Biochemist: The target is acylphosphatase from Pseudomonadota.

Target sequence: MSTIVRQVTVQGRVQGVGYRAFVEYQAMKLDLEGWVRNRRDGSVEALFAGPAEAVAEIIARCRRGPSSARVTKLDEQPGSVDALDLRRPGERFSTLPTL

Starting minibinder sequence: PTIEELLRILTPEQRAEARAIIDGFFDGVLRKLDLSPDLQTIVRHVKNDLKEDLAEDPGMTKLEFIQSYNAHRGTLFGQIEIEQPEQAAKARAQ

Co-folded model of the target and the binder:
């Protein structure tokens, strides 16, 4: 299995509902690298790096979200390996400041 | 609190109270429970996420804060329940 990198933008009622913590937890369970952050436009943005099956699984989980969230749209696109450099030092998966 | 009060934007005093509520609860979780290192990290990030959301939204109402605070706690404790159900039970007993 080769490593892939995918970036997602999630829209809906996804801020202020524990969505970032949910994403971080799922990345931990799937042993994925990447990060998650709020965007000031109200969306959540995430980057996932790892085996294609695990990346597909976390994206499916992101479409569902935690019970408090309501995902209305998820846009998925190729990610850059260089974007992993945004992670905090020593963290495989980071929660980043709002952009 | 009345419906009118819930829909008002948080005052600076109420924001200070909200920060204290966040700190008290999540620092308490870290102190009182024996969570794995990974769950401890998630708790710290949830605490910081709530405080950042408060700081980034000058128009946050009291209702929005209460809803966000409860949603973050609910999501976190659902995860603790899955990973360390004995710790989730310990928290409920307190």
């Amino acid at each position: 299995m080769s490593t892939i990198v995918r970036q997602v933008t999630v829209q809906g009622r996804v801020q202020g509902v524990g969505y970032r913590a949910f994403v971080e937890y799922q990345a931990m369970k799937l042993d994925l690298e990447g990060w998650v952050r709020n965007r000031r436009d109200g969306s959540v943005e995430a980057l996932f790096a790892g085996p294609a099956e695990a990346v597909a699984e976390i994206i499916a989980r992101c479409r569902r979200g935690p019970s408090s969230a309501r995902v209305t749209k998820l846009d998925e696109q190729p990610g850059s390996v260089d974007a992993l450099d945004l992670r905090r030092p020593g963290e495989r998966f980071s929660t980043l400041p709002t952009l | 609190p009345t419906i009118e009060e819930l829909l008002r934007i948080l005052t600076p005093e109420q924001r200070a109270e909200a920060r204290a509520i966040i700190d008290g609860f999540f620092d308490g979780v870290l102190r009182k429970l024996d969570l794995s290192p990974d769950l401890q990290t998630i708790v710290r990030h949830v605490k910081n996420d709530l405080k950042e959301d408060l700081a980034e939204d000058p128009g946050m109402t009291k209702l929005e804060f209460i809803q966000s605070y409860n949603a973050h706690r609910g999501t976190l404790f659902g995860q603790i329940e899955i990973e360390q159900p004995e710790q989730a039970a310990k928290a409920r007993a307190q």

Structural biologist: All the structures and binding effects here are computed predictions, not measurements.

Biochemist: Binder E56 forms a salt bridge with target R40, while E83 hydrogen-bonds to target Y25 and pairs with K29. With E56I/E83K, is binding tightened or loosened?

Structural biologist: Greatly loosened, by prediction, and the variant cannot be placed reliably. Losing both salt bridges and putting lysine near target K29 may each contribute.

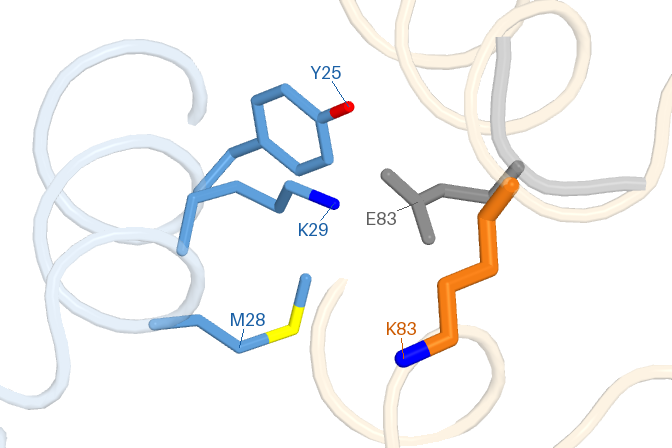
E83K, overlaid on the earlier pose near target Y25, M28 and K29, with the old side chain gray, the new orange and target residues blue. Dashes in these pictures mark polar contacts in a single prediction; the text follows the consensus of the predictions, so the two can differ.

Biochemist: Binder D53 pairs with target R20 and hydrogen-bonds to N38, while Q79 rests against target Y25. Is D53N/Q79K going to bind worse?

Structural biologist: Yes, far worse in the prediction, so the starting design stays. No dependable pose emerges to show which change is responsible.

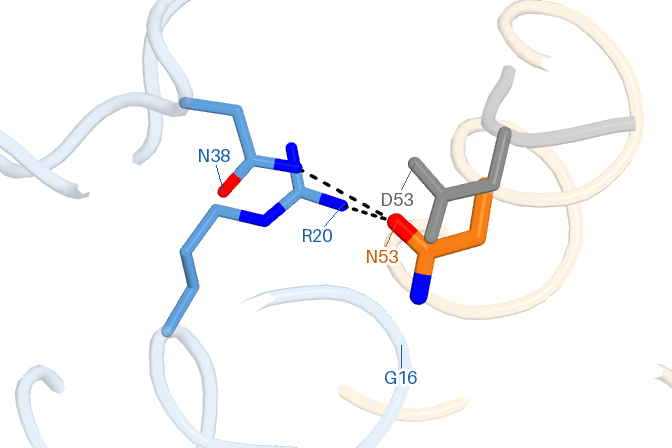
D53N beside target G16, R20 and N38.

Biochemist: Binder I42 touches target E24 and Y25, and E83 engages target Y25 and K29. Would you expect I42F/E83F to destabilise the complex?

Structural biologist: No, it is likely much stabilised, and this becomes the best design so far. F42 meets target A21, F22 and Y25, F83 touches target K29, and binder D38 gains a salt bridge to that lysine. Aromatic packing against the target helix probably helps, though neither change can be credited alone.

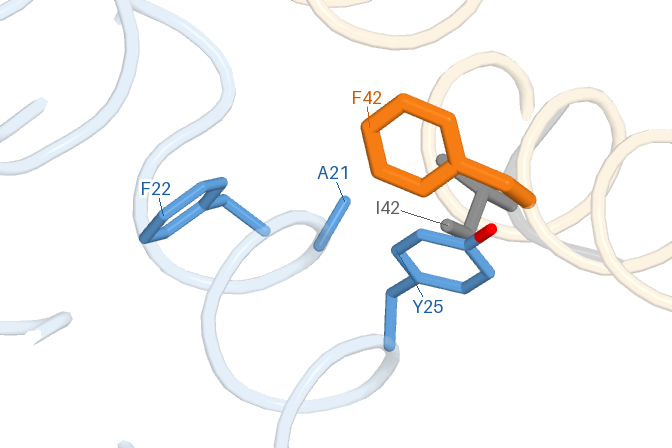
I42F near target A21, F22 and Y25, with the old binder overlaid on the new pose.

Biochemist: Binder H45 now contacts target A21 and E24. Does adding H45M make a better or worse binder?

Structural biologist: A better one, as modelled, so the best design so far now carries I42F/H45M/E83F. M45 lies against target E24 and Y25, a surface that histidine may fit less comfortably.

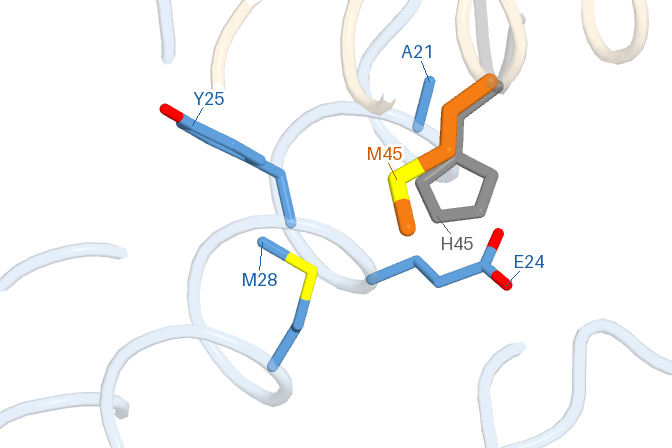
H45M beside target A21, E24, Y25 and M28.

Biochemist: Binder A71 touches target V17, and its backbone hydrogen-bonds to target S68. Does A71D compromise recognition?

Structural biologist: No, predicted recognition is unaffected. Aspartate adds a salt bridge to target R13, perhaps offset by the cost of shedding water.

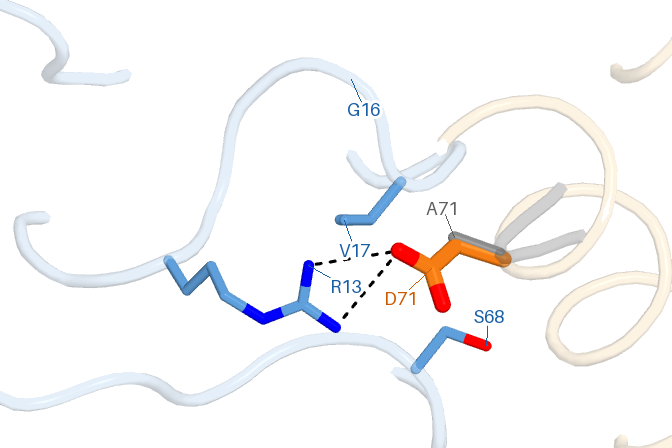
A71D beside target R13, G16, V17 and S68.

Biochemist: Replacing that same alanine, does A71F bind more tightly or loosely than the best design so far?

Structural biologist: Neither; it is expected to bind about as well. The ring reaches target R13, V17 and S68, but extra contact here seems to add little, so alanine stays.

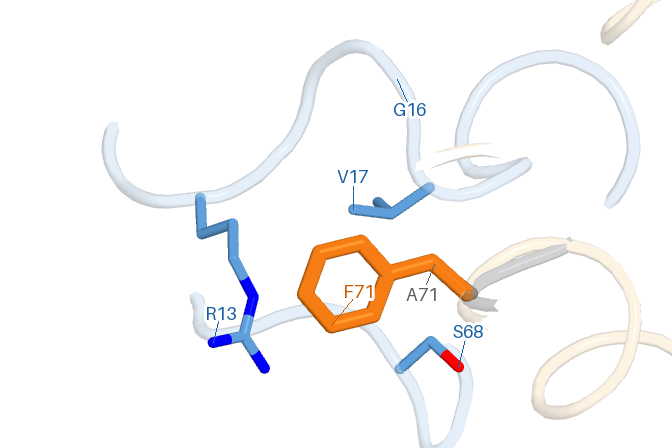
A71F beside target R13, G16, V17 and S68.

Biochemist: Binder M45 contacts target E24 and Y25. Does M45Q tighten or loosen binding?

Structural biologist: Seemingly neither, in the model. Glutamine keeps only the E24 contact, suggesting that touching Y25 from here is optional.

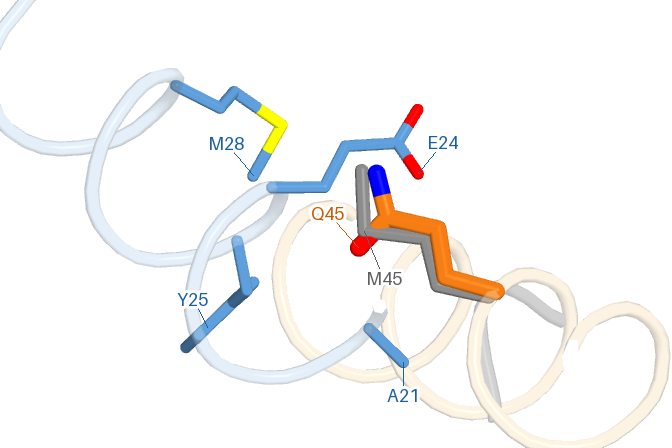
M45Q beside target A21, E24, Y25 and M28.

Biochemist: Binder G74 just grazes target S67 and S68. Will G74K bind worse?

Structural biologist: No, about equally, by prediction. Lysine lies against both serines, while neighbouring hydrogen bonds to target S68 rearrange, so gains and losses may cancel.

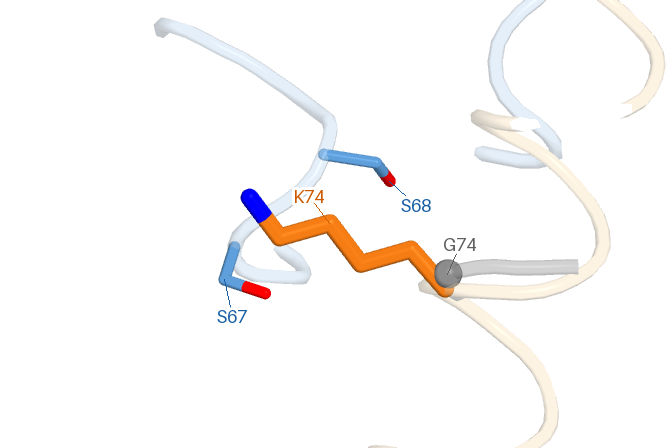
G74K beside target S67 and S68.

Biochemist: Binder D38 touches target Y25 and M28 and pairs with K29. Binder D49 touches target A21 and pairs with R20. Would D38L/D49M destabilise the complex?

Structural biologist: Yes, it is likely destabilised severely. L38 touches target Y25 and K29, and M49 touches target R20, A21 and T95, but both salt bridges vanish. Binder E56 also loses target R20 and T98. Lost charge pairing is a plausible cause.

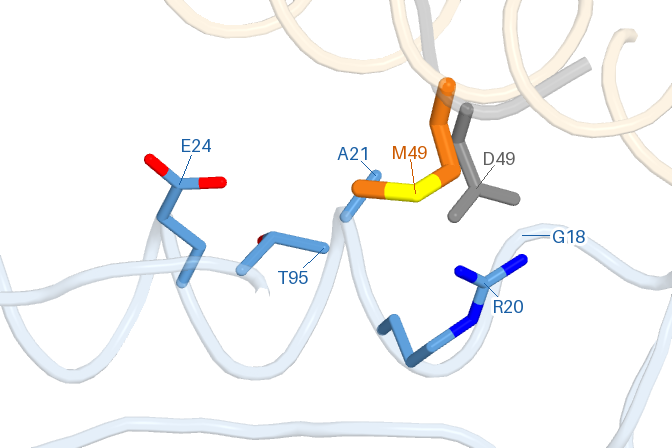
D49M beside target G18, R20, A21, E24 and T95.

Biochemist: Binder F42 sits against target A21, F22 and Y25. Does F42Y make a better or worse binder?

Structural biologist: Neither; it is predicted to stay comparable. Tyrosine loses A21 but keeps F22 and Y25, so the shared ring may be what counts.

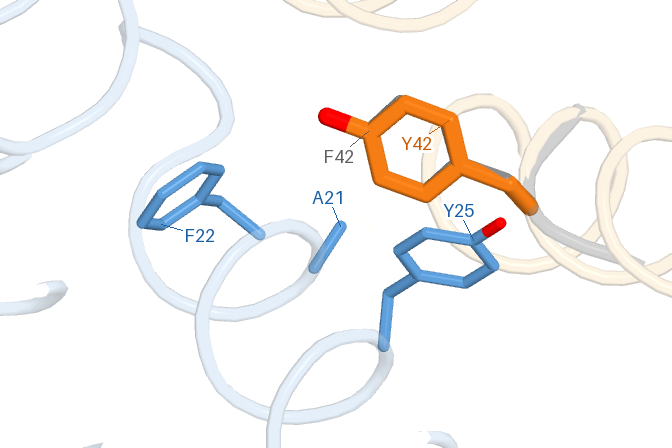
F42Y beside target A21, F22 and Y25.

Biochemist: Binder H72 lies along target G16, V17 and G18, hydrogen-bonding to the G18 backbone, while F83 scarcely reaches target K29. Does H72F/F83D compromise recognition?

Structural biologist: No, modelled recognition holds steady. F72 covers the same loop without the hydrogen bond, and D83 gains one to target Y25. Covering the loop may suffice, though the changes could offset each other.

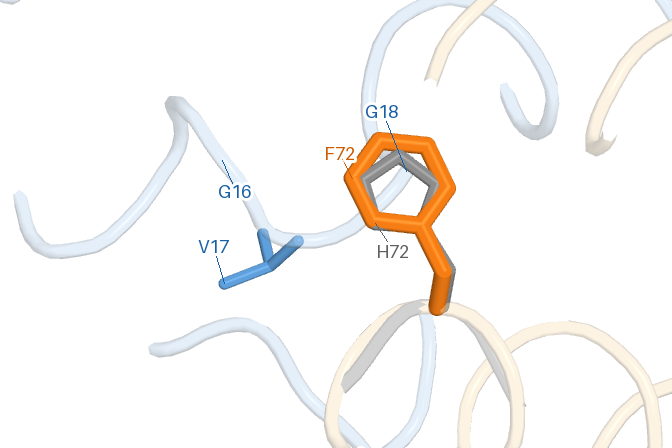
H72F beside target G16, V17 and G18.

Biochemist: Binder D53 pairs with target R20. Does D53V bind more tightly or more loosely?

Structural biologist: About as well, by prediction. Valine trades the salt bridge for contact with target G16, perhaps affordable because binder D49 still pairs with the arginine.

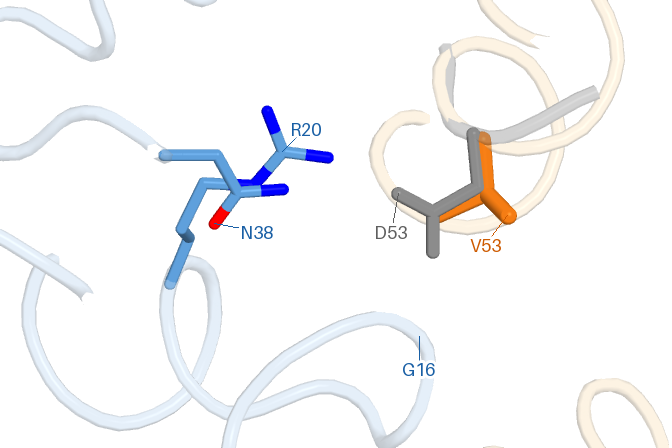
D53V beside target G16, R20 and N38.

Biochemist: Binder T75 touches target G18 and P66 and hydrogen-bonds with target S68 and the V17 backbone. F83 skims target K29. With T75S/F83D, is binding tightened or loosened?

Structural biologist: Neither, by the look of the model. Serine keeps P66 and both hydrogen-bond partners, while D83 bonds to target Y25. A small hydroxyl side chain probably preserves the fit.

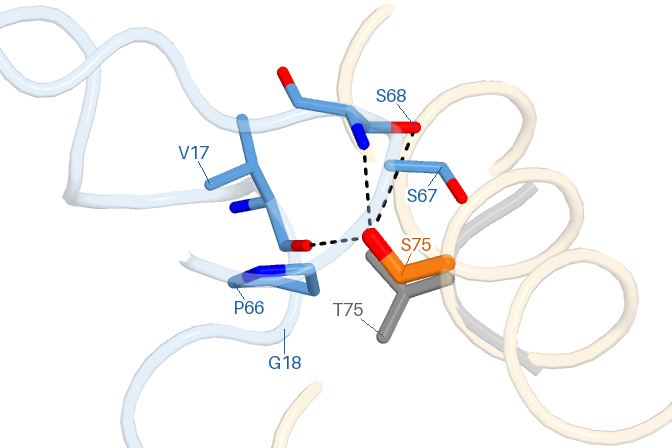
T75S beside target V17, G18, P66, S67 and S68.

Biochemist: Returning to binder M45, against target E24 and Y25, is M45L going to bind worse?

Structural biologist: No, computed binding is about equal. Leucine keeps both contacts and adds target A21, apparently filling the space comparably.

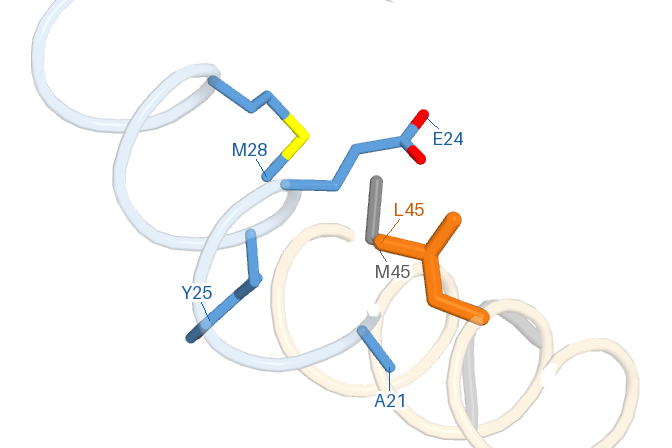
M45L beside target A21, E24, Y25 and M28.

Biochemist: Would D53I, replacing an acid paired with target R20, destabilise the complex?

Structural biologist: No, stability likely stays the same. Isoleucine touches target G16, and binder E56 also loses its bridge to R20, suggesting that this arginine has acidic partners to spare.

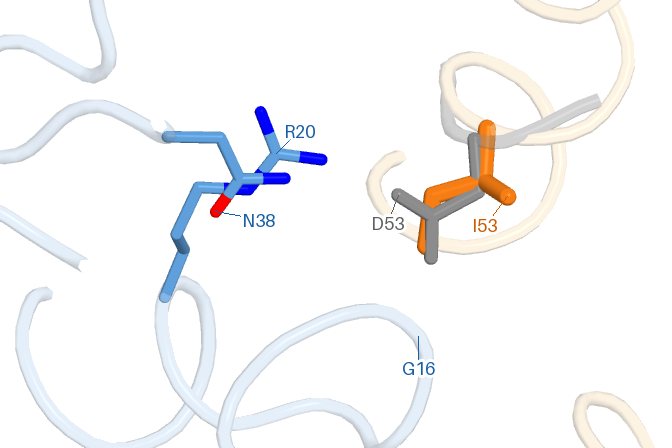
D53I beside target G16, R20 and N38.

Biochemist: Binder E52 only brushes target R20, with which D53 pairs. Is E52D/D53S a better or worse binder?

Structural biologist: Neither, as predicted. Both new residues make only glancing contact with R20, as serine does with target G16. Neither original side chain seems essential here.

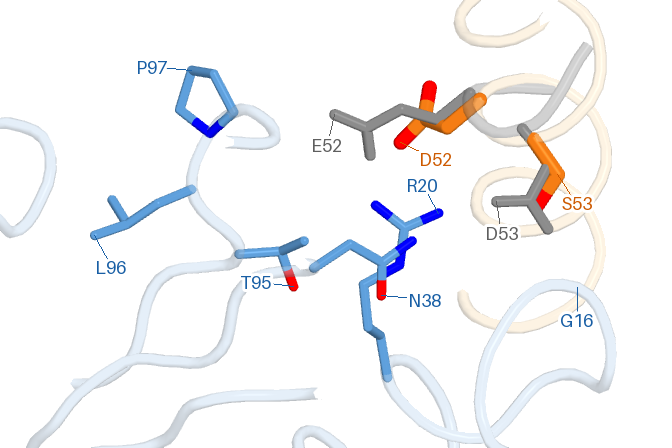
E52D/D53S beside target G16, R20, N38, T95, L96 and P97.

Biochemist: M45F puts a ring where methionine meets target E24 and Y25. Does it compromise recognition?

Structural biologist: No, predicted recognition is unchanged. Phenylalanine spans target A21, E24, Y25 and M28, so there appears to be room for bulk but little reward.

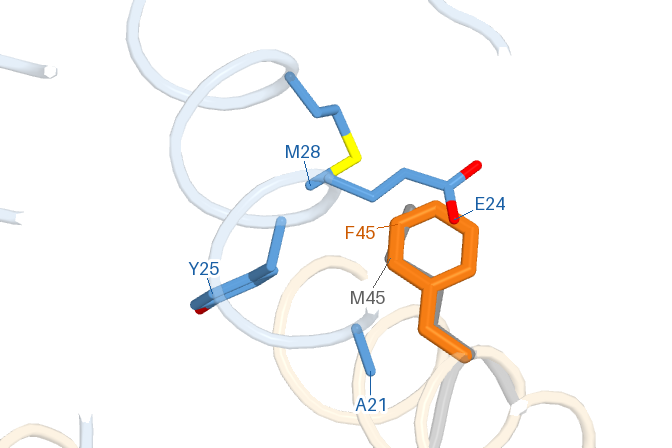
M45F beside target A21, E24, Y25 and M28.

Biochemist: Binder E52 hardly reaches target R20, while T75 nestles among target V17, G18, P66 and S68. Does E52D/T75N bind more tightly or more loosely?

Structural biologist: More loosely, the prediction says. Asparagine still hydrogen-bonds to target V17 and S68 but loses G18. Binder F42 loses target A21 and F22, and binder H72 loses target G16. Since E52D is tolerated alongside D53S, I suspect the larger asparagine shifts the fit.

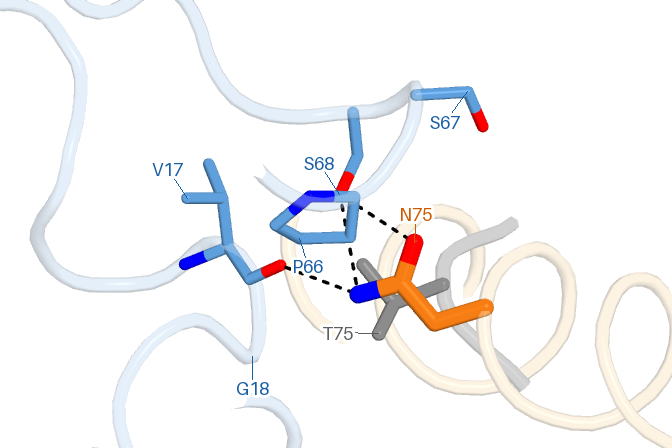
T75N beside target V17, G18, P66, S67 and S68.

Biochemist: Binder D38 contacts target Y25 and M28 and pairs with K29. Does D38A tighten or loosen binding?

Structural biologist: Seemingly neither, as modelled. Alanine gives up the salt bridge and most of the contact. That points to D49M as the likelier problem in D38L/D49M, although leucine at 38 could carry its own cost.

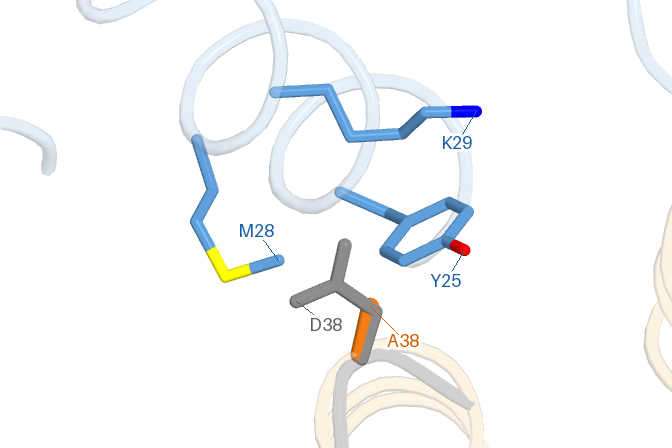
D38A beside target Y25, M28 and K29.

Biochemist: Which design ranks best overall?

Structural biologist: I42F/H45M/E83F, which is predicted to bind far better than the start.

Its sequence: PTIEELLRILTPEQRAEARAIIDGFFDGVLRKLDLSPDLQTFVRMVKNDLKEDLAEDPGMTKLEFIQSYNAHRGTLFGQIEIFQPEQAAKARAQ

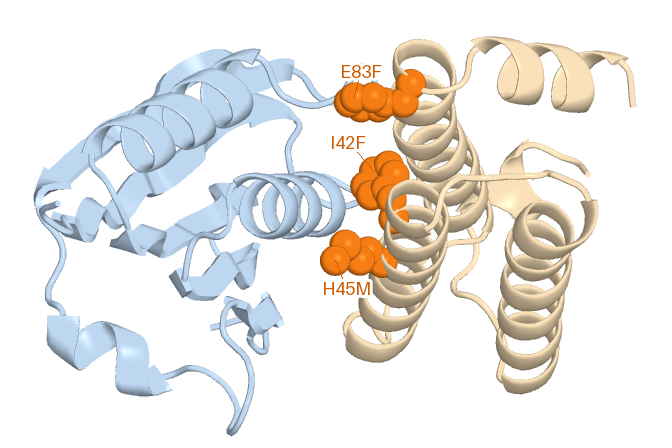
The final complex, with the target pale blue, the binder pale orange and the side chains of I42F/H45M/E83F as orange spheres.

Biochemist: What does this target want from a binder?

Structural biologist: On the binder's third helix, the predictions favor an aromatic ring at 42 against target F22 and Y25. At 45 they prefer methionine to histidine, with glutamine, leucine and phenylalanine about as good as methionine. They also appear to favor an acid at 49 facing target R20, whereas those at 38 and 53 are individually replaceable in the best design.

On the fourth helix, they support histidine or phenylalanine at 72 over the target's G16 to G18 loop, and threonine or serine at 75. Position 83 accepts phenylalanine or aspartate, and larger residues at 71 or 74 bring no clear gain.

They argue against making both 38 and 49 hydrophobic, against asparagine at 75, and against lysine at 79 or 83, near target Y25 and K29. Each of those warnings rests on a pair of changes, so the blame on any single residue remains an inference.